# Antibody Fv variants against a Spo0E family protein

The target is an aspartyl-phosphate phosphatase Spo0E family protein from Bacillaceae: MTTSLTSSTLGILEEKLEESIIELQEDIKKTVRSYGLTSTRTIGKSKKLDKYIFELQLIKQLKKNL

Starting Fv, numbered sequentially along each chain: VH: EVQLVQSGAEVKKPGASVKVSCKASGYGSPDPLAHWVRQAPGQGLEWMGRIDPDDGETNYAQKFQGRVTMTRDTSISTAYMELSRLRSDDTAVYYCARLTLRYWGQGTLVTVSS VL: QSVLTQPPSVSEAPRQRVTISCSGSSSNIGDNYVHWYQQLPGKAPKLLIYYNNKRPAGVSDRFSGSKSGTSASLAISGLQSEDEADYYCAARDDSLDATVFGGGTKLTVL

Co-folded model of the target and the binder:
Amino acid sequence: MTTSLTSSTLGILEEKLEESIIELQEDIKKTVRSYGLTSTRTIGKSKKLDKYIFELQLIKQLKKNL
Amino acid sequence: EVQLVQSGAEVKKPGASVKVSCKASGYGSPDPLAHWVRQAPGQGLEWMGRIDPDDGETNYAQKFQGRVTMTRDTSISTAYMELSRLRSDDTAVYYCARLTLRYWGQGTLVTVSS
Amino acid sequence: QSVLTQPPSVSEAPRQRVTISCSGSSSNIGDNYVHWYQQLPGKAPKLLIYYNNKRPAGVSDRFSGSKSGTSASLAISGLQSEDEADYYCAARDDSLDATVFGGGTKLTVL
């Protein structure tokens, strides 16, 4: 089974991930206000943000190679 | 692709509660916030709140604070919105929406009548 | 009362251009991204413009968005009968800690 990786497919994935990053950044502002910078919730969301940024970098690299 | 499928229409009496479900499919990572938006007949869109499906954190609009409860069950990719102490002006279509309100469920009509 | 102010209705002839305004404040449009939604009769809303001026895949380039200060605008060029719908702007509001919508604008293509 082969999943086709086209420029348009990677573009859709990139768009979804960029939106998720921005939504999470806005949500982190709220979480910091509610629970503080060092709370388990804030730290957890910060780690999630790092993961998404890394995944976005990978998708951008894949698009360059197409 | 991403689909949000909501539970069916409900008829309720004043004072009752309603719980609407919203099942997501077609998501992988990331798993974005789940929003709830309602629309009374002939009226505009009204944001009710949101829940982070990862940790259950909620953020409710002031108007619904104390009457709305948003929950999720990650094992079945489903978000829930429960509205209590219903009154006739809660008659509306209730939508779930995800990812900067990009993906919308089909809507759930809740009718509150005596 | 909606937090964001839109005209209740606009109308224009086919093939012409119309703009729909959305007025807010520094706590919402001023500091946050604006999104626009199209709602056809009987249907769920559909994302039309996000992050002020970006179009999702599948949305015609006849639709464009802009933001200046605490106001935003949706422009629709080459009007077609299928553009008849309600249009809503939305943004986060930092002081309300909520997502806020405009009251909606009904577009009629005459």
């Amino acid at each position: 089974m082969t999943t086709s990786l086209t420029s348009s497919t990677l573009g859709i994935l990139e768009e979804k991930l960029e939106e998720s990053i921005i939504e999470l950044q806005e949500d982190i502002k709220k979480t910091v206000r509610s629970y503080g910078l060092t709370s388990t919730r804030t730290i957890g969301k910060s780690k999630k943000l790092d993961k998404y940024i890394f995944e976005l970098q990978l998708i951008k690299q894949l698009k360059k190679n197409l | 692709e991403v689909q949000l499928v909501q539970s069916g229409a409900e008829v309720k009496k004043p004072g009752a509660s309603v719980k609407v479900s919203c099942k997501a499919s077609g998501y992988g990572s990331p798993d974005p916030l789940a929003h709830w938006v309602r629309q009374a007949p002939g009226q505009g869109l009204e944001w009710m709140g949101r829940i982070d499906p990862d940790d259950g954190e909620t953020n409710y609009a002031q108007k619904f604070q104390g009457r709305v409860t948003m929950t999720r069950d990650t094992s079945i990719s489903t978000a829930y919105m429960e509205l209590s102490r219903l009154r006739s002006d809660d008659t509306a279509v209730y939508y779930c929406a995800r990812l900067t309100l990009r993906y919308w469920g089909q809507g759930t009509l809740v009718t509150v009548s005596s | 009362q909606s937090v964001l102010t839109q005209p209740p209705s606009v109308s224009e002839a086919p093939r012409q251009r119309v703009t729909i305004s959305c007025s807010g404040s520094s706590s919402n449009i001023g500091d946050n991204y604006v999104h626009w939604y199209q709602q056809l009769p009987g249907k769920a809303p559909k994302l039309l413009i996000y992050y002020n001026n970006k179009r999702p895949a599948g949305v015609s380039d006849r639709f464009s968005g802009s933001k200046s200060g605490t106001s935003a605008s949706l422009a629709i060029s080459g009007l077609q009968s299928e553009d008849e719908a309600d249009y809503y702007c939305a943004a986060r509001d930092d002081s309300l800690d909520a997502t806020v919508f405009g009251g909606g604008t009904k577009l009629t293509v005459l």

Nothing here has been measured, and every structure and outcome is a prediction.

Round 1. VH D52->N, VH L99->Y and VL P56->E are applied to the starting design, which has no reliable docked position and thus no assignable contacts. Computed binding goes down. The variant's placement is also uncertain, leaving the decline unexplained, and the starting design remains the incumbent.

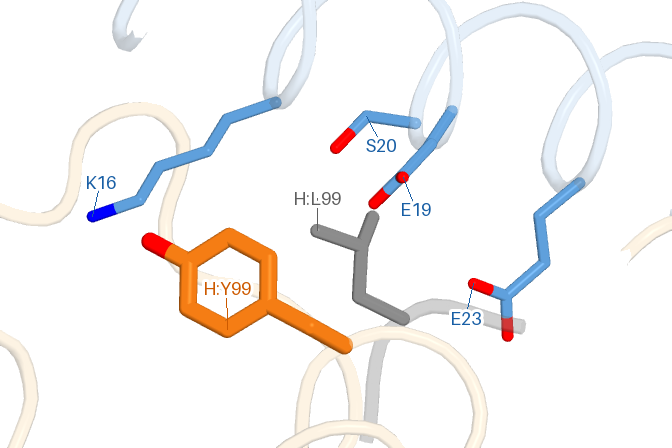
VH L99->Y near target K16, E19, S20 and E23, with the old side chain gray, the new one orange and target residues blue. Dashes in these pictures mark polar contacts in a single prediction; some don't hold up in repeat predictions, and the text doesn't count them.

Round 2. VH L33->I branches a CDR-H1 side chain closer to the backbone, and VH R102->E reverses a charge in CDR-H3. Neither original residue has known partners. The pair scores below the incumbent, with no dependable complex to show why.

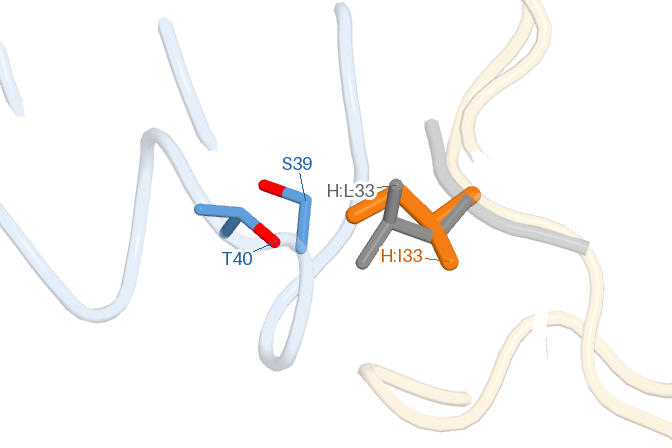
VH L33->I near target S39 and T40, with the old binder overlaid on the new pose.

Round 3. VH G28->D adds an acid to CDR-H1, while VL D94->S removes one from CDR-L3, both at sites without established contacts. The variant ranks lower, and its docking stays unresolved.

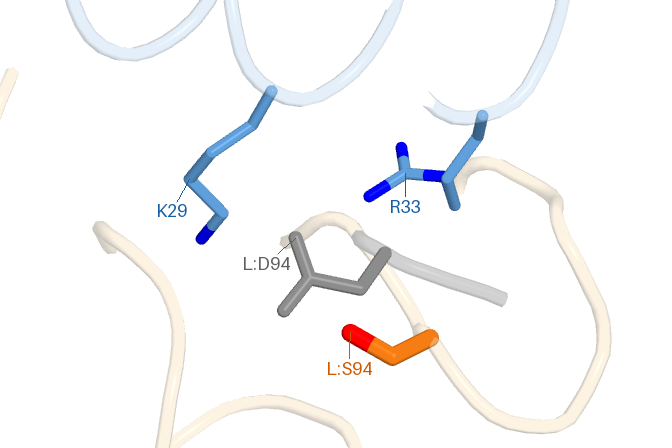
VL D94->S near target K29 and R33.

Round 4. VH L99->F alone exchanges an aliphatic CDR-H3 residue, its partners unknown, for an aromatic one. Computed binding is essentially unchanged. The ring brings no settled binding mode, and the incumbent stays.

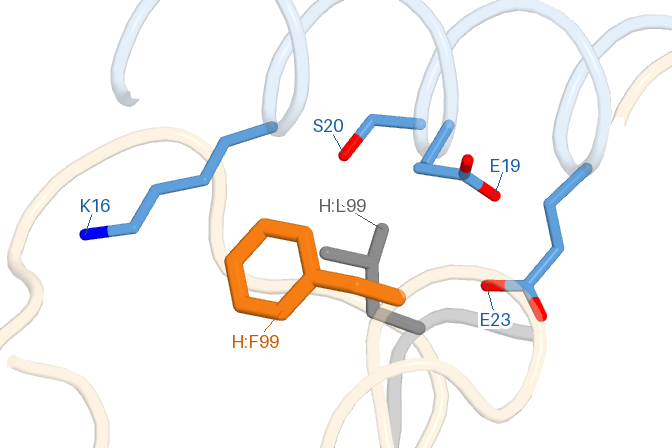
VH L99->F near target K16, E19, S20 and E23.

Round 5. VH L33->S introduces a small polar group, and VL R92->M removes a positive charge. The old contacts are undefined. Together they are predicted to weaken binding, for reasons the uncertain model cannot reveal.

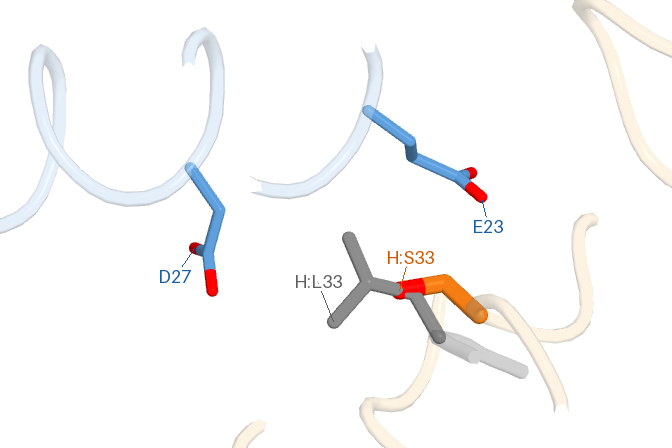
VH L33->S near target E23 and D27.

Round 6. VH L33->G deletes a side chain, and VL N32->F places a ring in CDR-L1, again at sites with no assigned partners. This design scores below the incumbent and cannot be placed reliably on the target.

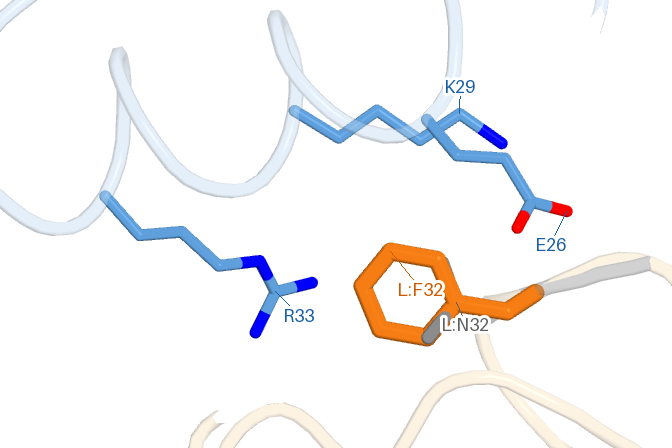
VL N32->F near target E26, K29 and R33, with the old binder overlaid on the new pose.

Round 7. VH T100->D puts an acid in CDR-H3, replacing a threonine whose contacts are unknown. Computed binding goes down. The loss belongs to this single mutation, but no trustworthy interface explains it.

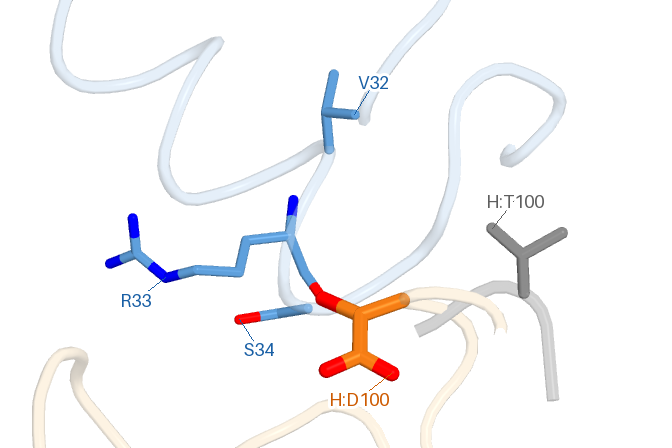
VH T100->D near target V32, R33 and S34, with the old binder overlaid on the new pose.

Round 8. VH P32->M and VH R102->W install large hydrophobic groups at two sites lacking defined contacts. The variant ranks lower, and its orientation remains in doubt.

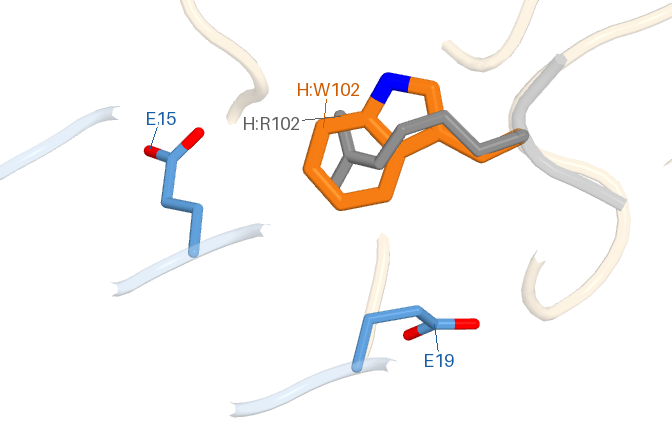
VH R102->W near target E15 and E19.

Round 9. VH E57->D shortens a CDR-H2 acid, with no known partners, by one methylene. The variant scores far above the starting design and becomes the incumbent. A well-defined complex now emerges, in which VH D57 forms salt bridges with target R41 and K45, packs against R41 and Y35, and hydrogen-bonds to Y35. The shorter side chain probably positions its carboxylate well for this basic patch, despite the like charge of target D27 nearby.

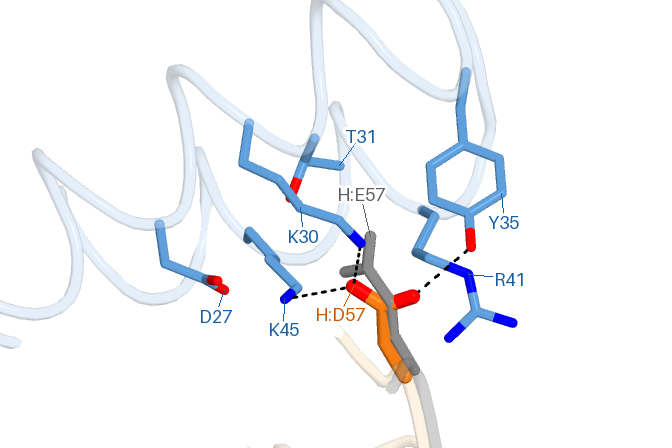
VH E57->D among target D27, K30, T31, Y35, R41 and K45.

Round 10. VH P30->D replaces a proline resting against target L17, S20 and Y52, and VH R102->K replaces an arginine paired with target E15 and E19. Computed binding goes down sharply. VH K102 keeps both salt bridges, but VH D30 only grazes target K48 and Y52, and VH D55 loses a backbone hydrogen bond with target R41. Lost proline packing is a plausible cause, though the lysine may contribute.

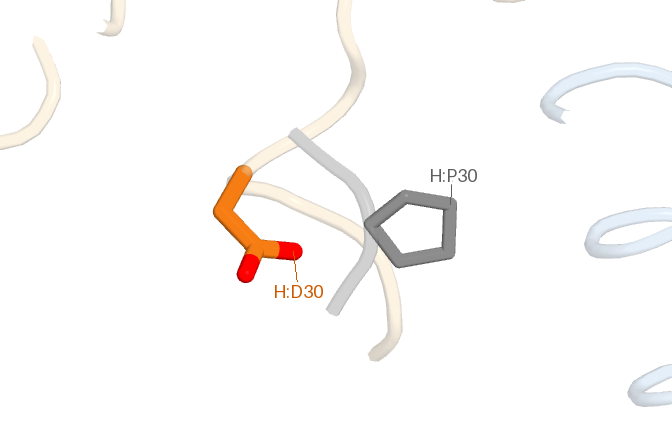
VH P30->D, with the old binder overlaid on the new pose and no target residue close enough to draw.

Round 11. VH D54->E lengthens an acid paired with target K48, and VL Y33->D replaces a ring lying against target I22. The combination ranks lower. VH E54 retains its salt bridge, whereas VL D33 gives up the packing and approaches target E26, likely inviting repulsion. VH D57 also loses its bridge to target K45, so the cost may be spread across both chains.

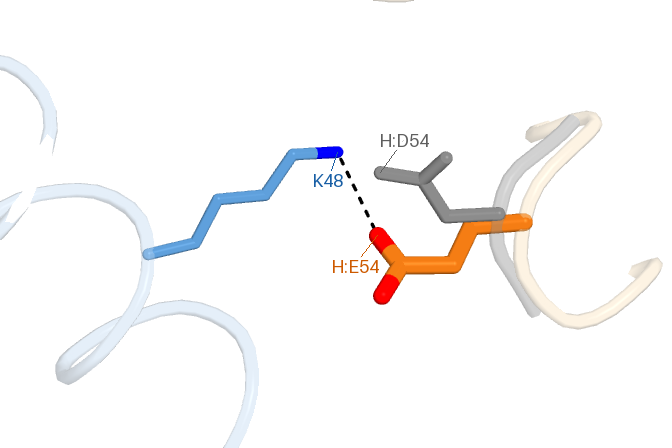
VH D54->E beside target K48.

Round 12. VH T100->D is paired with VL Y51->N. The threonine has a backbone hydrogen bond with target E23, while the tyrosine covers target E19 and I22 and hydrogen-bonds to the E19 backbone. The pair is predicted to weaken binding greatly. The complex is no longer reliably defined. Adding an acid beside target glutamates and removing aromatic packing could both be responsible.

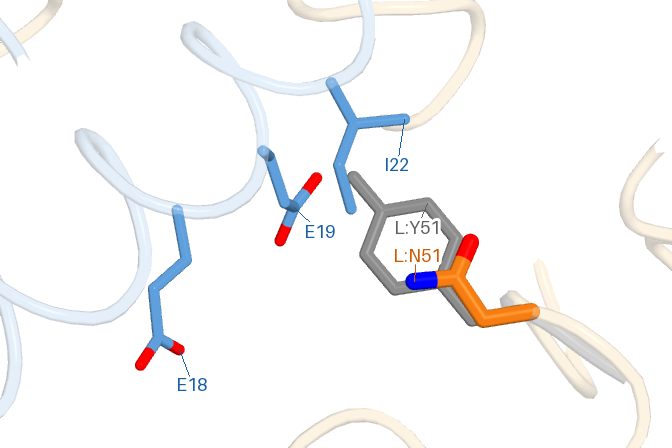
VL Y51->N near target E18, E19 and I22, with the variant overlaid on the earlier design's pose.

Round 13. VH T100->K alters the same neighbor of target E23. VL D94->E lengthens a residue with a salt bridge to target K29 and a backbone hydrogen bond with R33. The variant scores far below the incumbent. VH K100 keeps its backbone bond and gains a bridge to target E26, but VL E94 hardly reaches its former partners and VL D97 leaves target K30. The new ion pair may come at the expense of CDR-L3's fit.

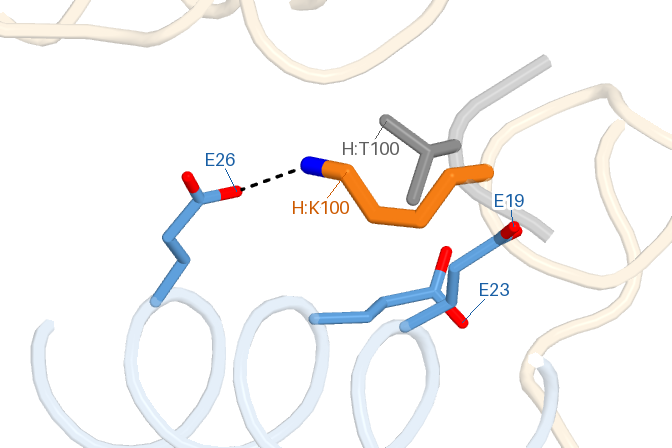
VH T100->K near target E19, E23 and E26.

Round 14. The mutations are VH P32->F, VH L33->N and VL D97->L. The proline only brushes target E23, the leucine packs against E23 and D27, and the aspartate contacts K30 and pairs with R33. Computed binding goes up, and all three enter the incumbent. VH F32 packs against target K16, and VH N33 hydrogen-bonds to target D27 while preserving the packing and backbone bond at E23. VL L97 lies along target K30 and R33. An amide plausibly suits the acids better than leucine, and nonpolar groups can cover the hydrocarbon stems of basic residues, but individual contributions are unresolved.

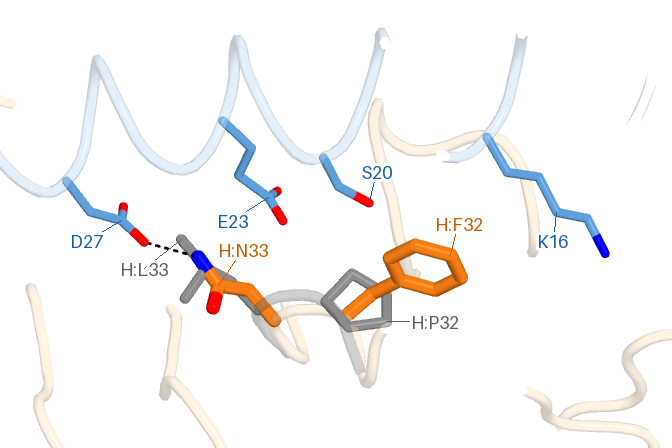
VH L33->N and VH P32->F near target K16, S20, E23 and D27.

Round 15. VH D31->T replaces an acid in marginal contact with target K48 and Y52, and VH N59->S trims a residue packed against target K30. The variant ranks higher, and both mutations are kept. VH T31 hydrogen-bonds to target K48 and Y52 and makes backbone hydrogen bonds with S20 and Y52. VH P30 gains packing against target K16 and S20, while VH S59 only skims K30. A better-seated CDR-H1 is the likely explanation, although neither mutation is tested alone.

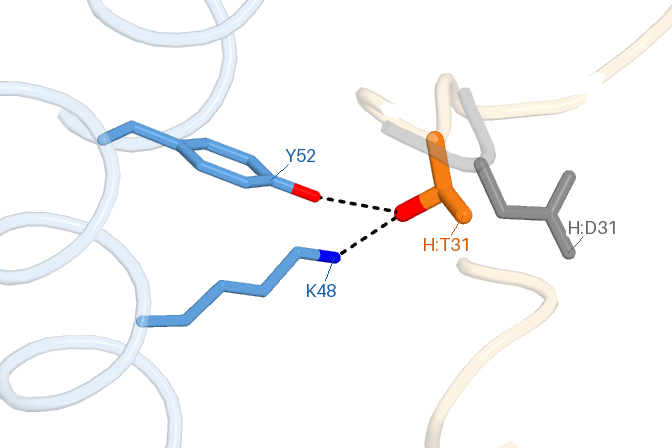
VH D31->T beside target K48 and Y52.

Round 16. VH R102->N removes the charge that bridges target E15 and E19. This one mutation is predicted to weaken binding severely. The model loses its defined docking, suggesting that a long, positive side chain here helps anchor the Fv to the acidic patch.

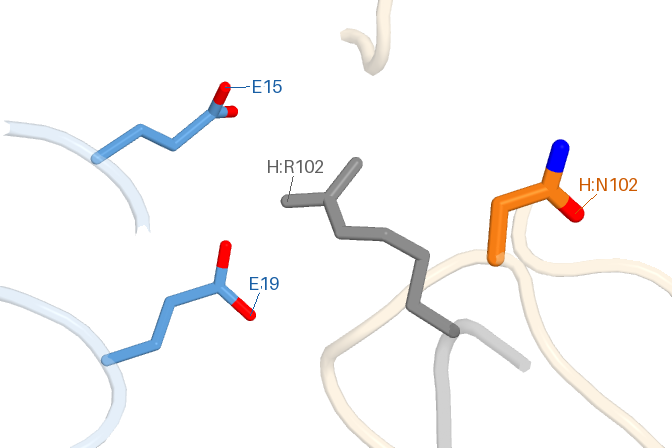
VH R102->N near target E15 and E19, with the variant overlaid on the earlier design's pose.

Round 17. VH L99->Q changes a residue packed against target E19, and VL L97->F enlarges one lying on target K30 and R33. The pair scores above the incumbent and replaces it. VH Q99 adds a hydrogen bond to its packing on target E19, VL F97 extends to target K29, and VL R92 gains a salt bridge with target E26. These gains apparently outweigh a lost bridge between VH D57 and target K30 and a lost backbone bond between VL D94 and target R33.

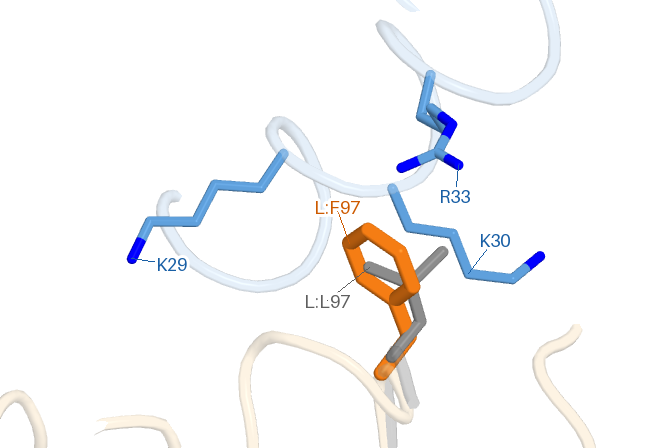
VL L97->F beside target K29, K30 and R33.

Round 18. VH S59->N restores asparagine at a site now packed against target K30, and VL D94->E lengthens the acid paired with target K29. Computed binding holds roughly level, so the incumbent stays. Both contacts persist, although VL R92 loses its bridge to target E26. Glutamate thus seems tolerable at VL 94 in this setting, which cautions against blaming it alone for round 13.

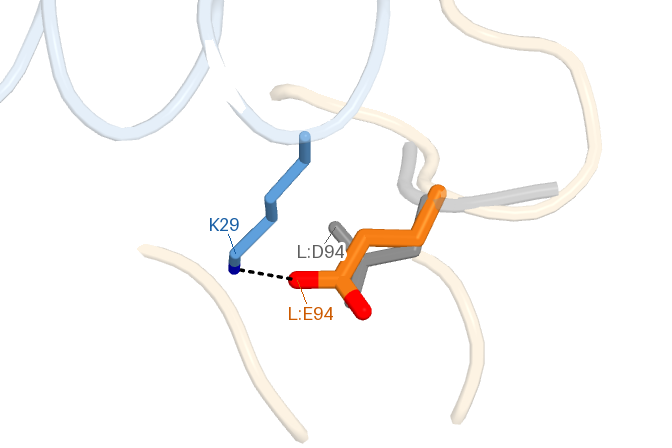
VL D94->E beside target K29.

The best design comes from round 17 and ranks far higher than the start, with a confidently modelled interface. It carries VH D31->T, P32->F, L33->N, E57->D, N59->S and L99->Q, together with VL D97->F.

Final sequence: VH: EVQLVQSGAEVKKPGASVKVSCKASGYGSPTFNAHWVRQAPGQGLEWMGRIDPDDGDTSYAQKFQGRVTMTRDTSISTAYMELSRLRSDDTAVYYCARQTLRYWGQGTLVTVSS VL: QSVLTQPPSVSEAPRQRVTISCSGSSSNIGDNYVHWYQQLPGKAPKLLIYYNNKRPAGVSDRFSGSKSGTSASLAISGLQSEDEADYYCAARDDSLFATVFGGGTKLTVL

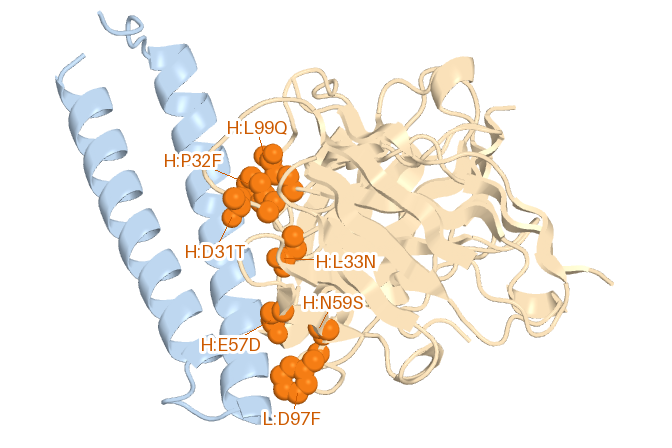
The final complex, with the target pale blue, the binder pale orange and side chains that differ from the start as orange spheres.

The predictions favor a binder that matches the separate charged patches on the target's helices. Target R41, K45 and K48 suit the aspartates at VH 52, 54, 55 and 57, with the short acid at VH 57 best supported. The acidic stretch from target E15 to D27 suits arginine at VH 102, VH 50 and VL 92, alongside neutral hydrogen-bonding groups at VH N33, H35, Q99 and T100. At the edges, VH T31 bonds to target S20, K48 and Y52, and an acid at VL 94 meets target K29.

Rings supply much of the modelled packing: VH P30 against target L17 and Y52, VH F32 against K16, VL Y33 and Y51 against I22, and VL F97 across K29, K30 and R33. The predictions argue against removing the charge at VH 102 or adding an acid at VH 100. Less directly, since these changes come only in pairs, they disfavor lysine at VH 100 and small polar replacements for VH P30, VL Y33 or VL Y51.